User: The target is the ribonuclease VapC from Alphaproteobacteria: MPIVIDCSVAANWCLPDEDEEVAGHALALVSVDGMLVPPLFWYELRNVLIVGERRQRIEAADVAAALRLVAALPTRVEPAHDETLLLGLARSYLLSVYDAAYLELAKRTRSPLATLDRTLRRAAAAEAVEVVT
The starting design is an 81-residue minibinder: NEKNAENEFIRKAIKSMRKFAAALSSGDGSIDDKTLDKTYRQLKVRYKFFEMLGDFFDEDIVKELKDVFDKMEKLYKKRKQ

The two are predicted to dock like this:
Amino acid sequence: MPIVIDCSVAANWCLPDEDEEVAGHALALVSVDGMLVPPLFWYELRNVLIVGERRQRIEAADVAAALRLVAALPTRVEPAHDETLLLGLARSYLLSVYDAAYLELAKRTRSPLATLDRTLRRAAAAEAVEVVT
Amino acid sequence: NEKNAENEFIRKAIKSMRKFAAALSSGDGSIDDKTLDKTYRQLKVRYKFFEMLGDFFDEDIVKELKDVFDKMEKLYKKRKQ
């Protein structure tokens, strides 16, 4: 069963000054079961890495390398979503639609969710979605 | 040259691990335990990421990564005893 990975977790793999144990645990699970992401994941990851480059946390060549390495992980992009569930989750938990997209995917596919966002973790727990610890 | 960029990305991590290992070996008391633990955790996440993707790097670089990380981890654990 693949792990739904949000951008905060994937960015933690790539950025040299990140130290979250959840990201390391998620990576171990991804190595066995693969990762599952909505299409927006790839734009969000690019944005985080470009902001990191602008703030001199990572160099431009390293951004390109990081993107290629994450793309080499066993990844499945799920283009579909349940609109009623998506908007319902966003409204119920005061989530951005972007965060709700990860929770909708995890809930609809009955997949575990890995995230560093506390609000998203609480919403996942309330929805009986398994959260990677 | 994408493969060269990946090799340079992992080399930066190796350099950081060597630097941390040297600091652990010297017994520099100016670095507090919280900073040591944070640095170790950062390098461990990076090690796991690169090791998992070892097929994307030259074999000698992957071996160097493993050797440097193992040395660094032994020194860190000894310091924490």
Where does it sit?

Advisor: Its first two helices cover a site spanning the target's Asn12 to Ser31 and Glu59 to Leu73, where hydrophobic helical surface meets acidic loops. All structures and binding changes here are computed, with no measurement to confirm them.

User: In helix 1, the binder's Lys12 forms salt bridges with the target's Glu59 and Asp62. Does K12P bind less well than the starting design?

Advisor: Yes, it is predicted to. Pro12 makes no lasting target contact. Losing the charge pairing probably hurts, and proline may also distort the helix.

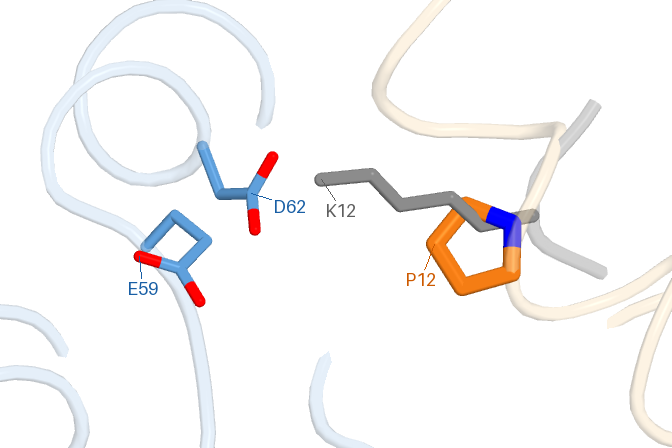
K12P near the target's Glu59 and Asp62, with the old side chain gray, the new one orange and target residues blue. Dashes in these pictures mark polar contacts in a single prediction; the text follows the consensus of the predictions, so the two can differ.

User: The binder's Phe49, in helix 2, lies against the target's Trp13, Leu27, Leu69 and Val70. Which way does F49V shift affinity?

Advisor: Predicted affinity drops sharply. No reliable bound arrangement emerges, so the new contacts are unknown. Valine is probably too small to fill this hydrophobic pocket.

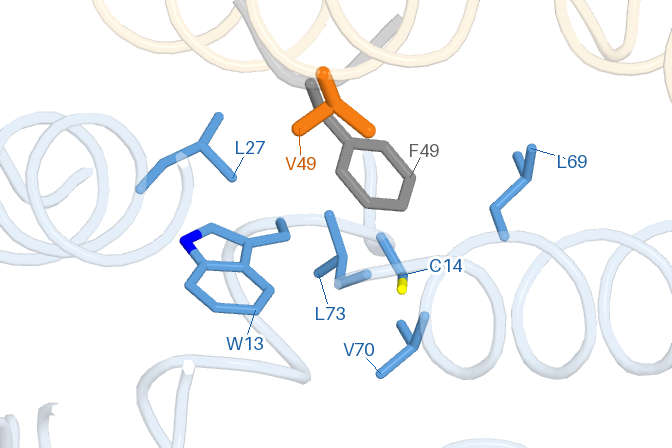
F49V with the target's Trp13, Leu27, Leu69 and Val70.

User: Gln42, in binder helix 2, hydrogen-bonds to the target's Asp17 backbone and touches Asp19. Is Q42N beneficial?

Advisor: Yes, by prediction. Asn42 hydrogen-bonds to the backbone of the target's Leu15 and Glu18, and the binder's Arg41 gains a bond to the Asp19 backbone. The shorter amide seems to fit this loop more closely. This candidate becomes the parent sequence for further edits.

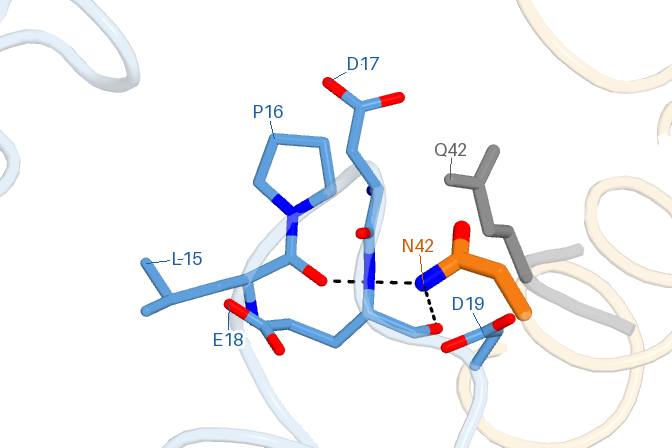
Q42N beside the target's loop from Leu15 to Asp19.

User: The binder's Ala5, in helix 1, grazes the target's Ala61, Ala65 and Arg68, while Val45, in helix 2, meets Trp13 and Gly24. Is A5Y+V45Y neutral?

Advisor: No, it is predicted to be strongly detrimental. Tyr5 touches the target's Ala61, and Tyr45 leaves Trp13 for Asp19 and Glu21, staying against Gly24. The binder's Arg41 loses its backbone bond. Crowding near the loop is plausible, but neither edit can be blamed alone.

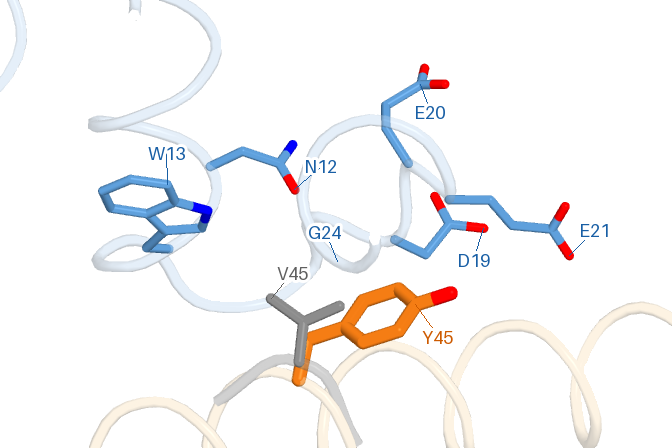
V45Y with the target's Trp13, Asp19, Glu21 and Gly24.

User: Glu6, in binder helix 1, forms a salt bridge with the target's Arg68 and touches Leu69. Does E6K bind less well than the parent sequence?

Advisor: Yes, modelled binding weakens. Lys6 only brushes the target's Ala65. Although the binder's Glu2 now pairs with Arg68, a positive charge beside that arginine is probably unfavorable.

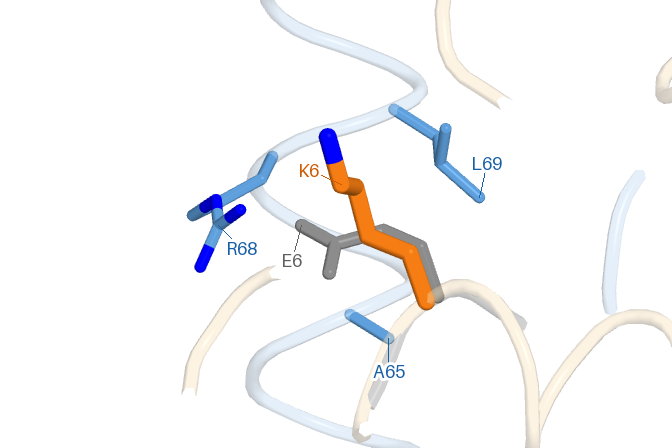
E6K with the target's Ala65, Arg68 and Leu69.

User: What direction do you predict for A5F, given the binder alanine's faint contact with the target's Ala61, Ala65 and Arg68?

Advisor: Neither; affinity is likely about unchanged. Phe5 rests against the target's Ala61 and Ala64, a surface perhaps too shallow to reward a ring. The parent sequence keeps alanine.

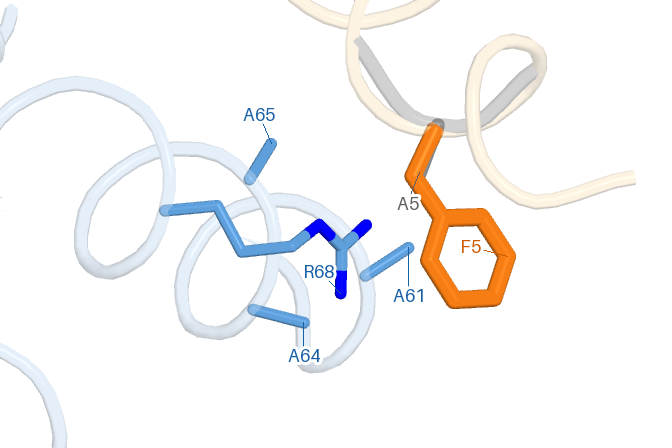
A5F with the target's Ala61, Ala64, Ala65 and Arg68.

User: The binder's Phe49 now touches the target's Cys14 as well as Trp13, Leu27, Leu69 and Val70. Can F49W be considered beneficial?

Advisor: No, predicted binding is far weaker. Trp49 keeps the latter three but loses Trp13 and Cys14, and the binder's Phe9 also loses Cys14. The larger ring probably cannot seat properly, suggesting that shape matters as well as hydrophobicity.

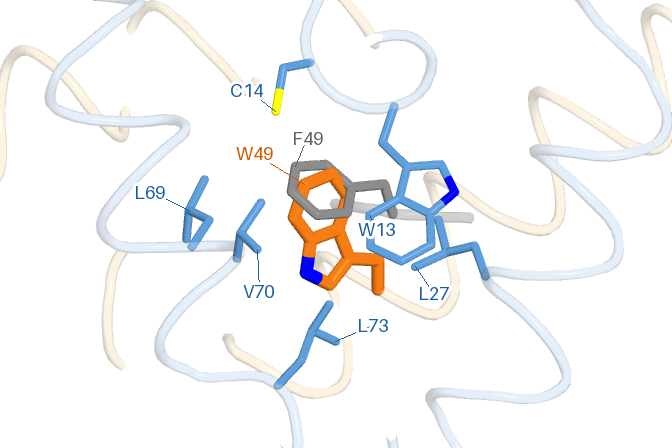
F49W with the target's Trp13, Cys14, Leu27, Leu69 and Val70.

User: Near the binder's N-terminus, Glu2 currently has no persistent target contact, and Ala5 skims the target's Ala61, Ala65 and Arg68. Is E2P+A5E a neutral change?

Advisor: No, it is predicted to help. Glu5 touches the target's Ala61 and forms a salt bridge with Arg68, while Pro2 stays free of lasting contacts. The charge pair may contribute, and proline often suits a helix's start, but their effects are not separated. Both enter the parent sequence.

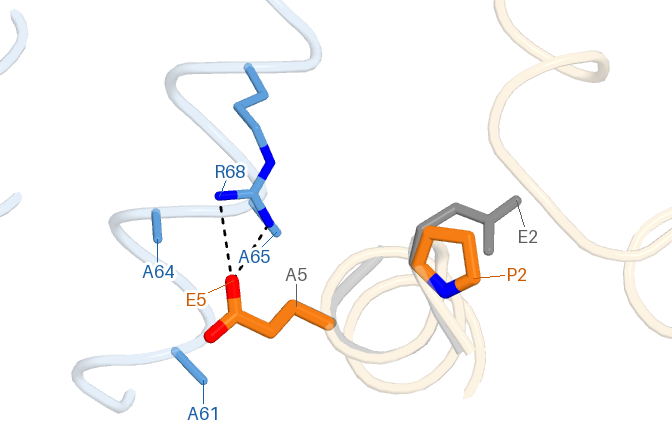
E2P+A5E with the target's Ala61, Ala65 and Arg68.

User: The binder's Asn42 bonds to the target's Leu15 and Glu18 backbone, and Phe49 fills its pocket, now reaching Leu73 too. Does N42Q+F49L bind less well?

Advisor: Yes, far less well in the prediction. Gln42 merely touches the target's Asp17, and Leu49 retains only Trp13, Leu27 and Leu73. Loop bonding and pocket filling both deteriorate, though this candidate cannot apportion the cost.

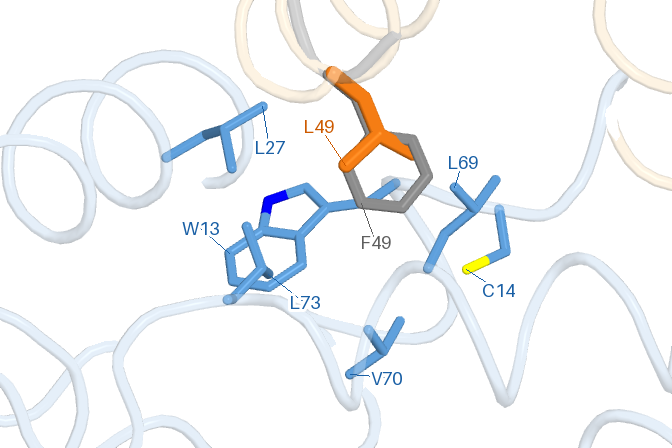
F49L with the target's Trp13, Cys14, Leu27, Leu69, Val70 and Leu73.

User: The binder's Val45 sits against the target's Trp13 and Gly24. How does V45I move affinity?

Advisor: Expected affinity stays about level. Ile45 keeps both contacts and adds the target's Asp19. There seems to be room for the extra carbon, but little to gain from it. Valine stays.

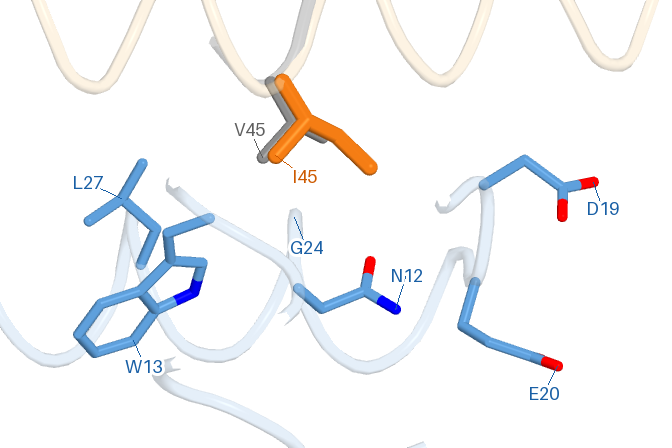
V45I with the target's Trp13, Asp19 and Gly24.

User: Lys38, in binder helix 2, touches the target's Asp19, and Asn42 holds the neighboring loop backbone. Is K38L+N42G beneficial?

Advisor: No, it is computed to be detrimental. Neither new residue keeps a stable contact, and the binder's Arg41 loses its backbone bond to Asp19. Glycine lacks the bonding amide, and leucine lacks a charge to complement the acidic loop, so either could contribute.

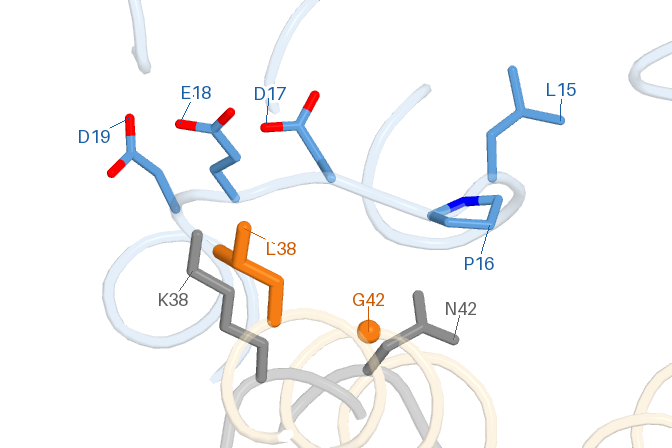
K38L+N42G beside the target's loop from Leu15 to Asp19.

User: Is F49L neutral on its own, replacing the binder ring that spans the pocket from the target's Trp13 to Leu73?

Advisor: No, predicted binding weakens. Leu49 touches the target's Trp13, Leu27 and Leu73 but misses Cys14, Leu69 and Val70, apparently underfilling the pocket. The decline is smaller than with N42Q+F49L, suggesting that glutamine adds its own penalty there.

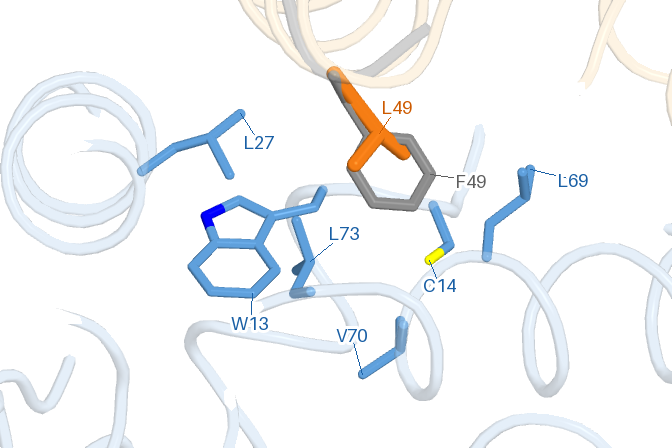
F49L amid the target's Trp13, Cys14, Leu27, Leu69, Val70 and Leu73.

User: Phe57, in a binder loop, leans on the target's Leu69. Does F57L bind less well?

Advisor: No, about as well, according to the prediction. Leu57 hardly reaches Leu69, so this contact is probably peripheral. The parent sequence retains phenylalanine.

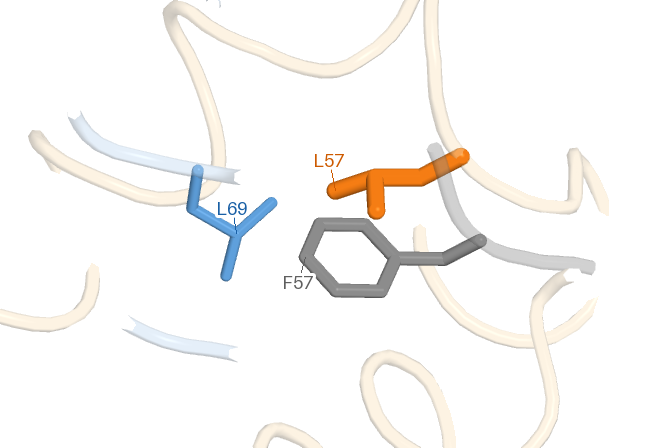
F57L with the target's Leu69.

User: Lys48, in binder helix 2, only grazes the target's Leu27. Where does K48E send affinity?

Advisor: Likely neither up nor down. Glu48 grazes Leu27 too, and with no charged partner on the target, the reversal presumably matters little. It is not carried forward.

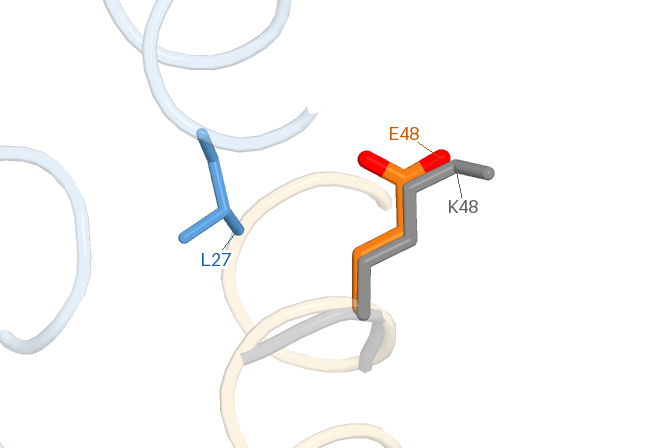
K48E with the target's Leu27.

User: Is N42F beneficial, in place of the binder amide that bonds to the target's Leu15 and Glu18 backbone?

Advisor: No, the predicted loss is large. Phe42 lies along the target's Asp17, Glu18 and Asp19 without those hydrogen bonds. The binder's Arg41 loses its backbone bond, and Arg46 loses the target's Pro16. A bulky nonpolar ring seems poorly matched to this acidic loop.

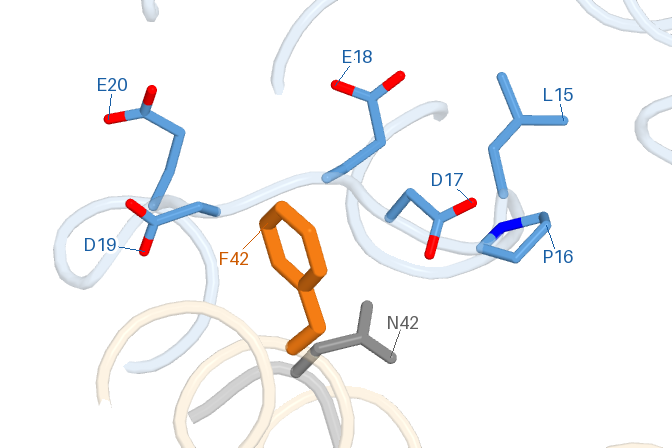
N42F beside the target's loop from Leu15 to Glu20.

User: The binder's Glu6 still pairs with the target's Arg68 and touches Leu69. Is E6N neutral?

Advisor: No, it is predicted to be beneficial and joins the parent sequence. Asn6 hydrogen-bonds to the target's Arg68, and the binder's Pro2 now contacts that arginine and bonds to it through the backbone. With Glu5 supplying a salt bridge, a short neutral amide may position Arg68 better, without lysine's repulsion.

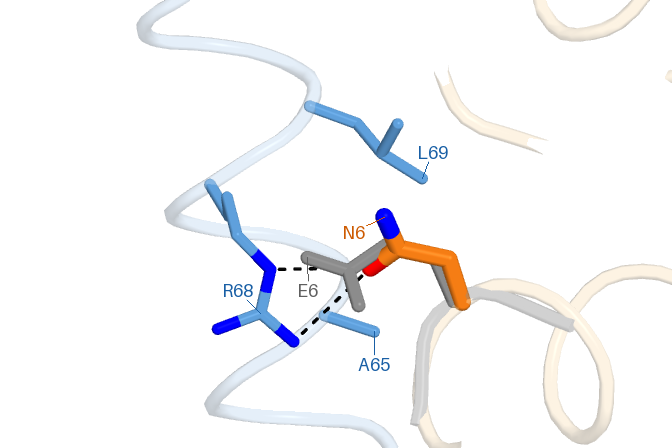
E6N with the target's Ala65, Arg68 and Leu69.

User: Which design is best overall?

Advisor: The one carrying E2P+A5E+E6N+Q42N, predicted to bind far better than the start, with a confidently modelled interface: NPKNENNEFIRKAIKSMRKFAAALSSGDGSIDDKTLDKTYRNLKVRYKFFEMLGDFFDEDIVKELKDVFDKMEKLYKKRKQ

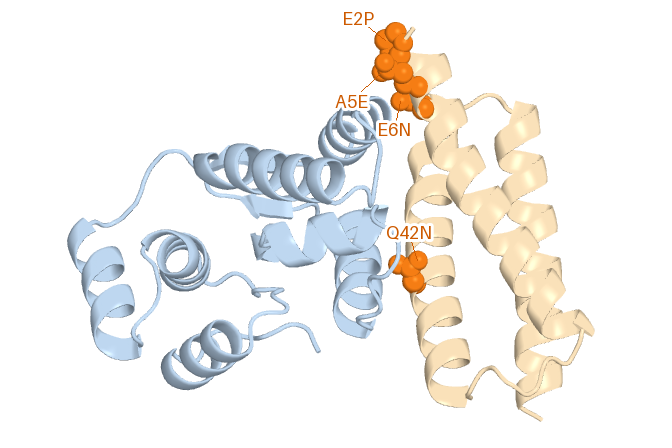
The final complex, with the target pale blue, the binder pale orange and side chains changed from the start as orange spheres.

User: What does this target want from a binder?

Advisor: The predictions favor phenylalanine at binder position 49, filling the pocket around the target's Trp13, Leu27, Leu69 and Val70; valine, leucine and tryptophan all fare worse. The binder's Phe9, Met52, Leu53 and Phe56 extend that hydrophobic contact, though their importance is untested.

Around this core, they favor well-fitted polar groups on the binder: Asn42 for the target's loop backbone, Lys12 facing Glu59 and Asp62, and Glu5 and Asn6, alongside Pro2, around Arg68. Binder position 45 accepts valine or isoleucine, while positions 48 and 57 tolerate the edits tried. The predictions argue against proline at 12, positive charge at 6, and a longer amide or bulky ring at 42.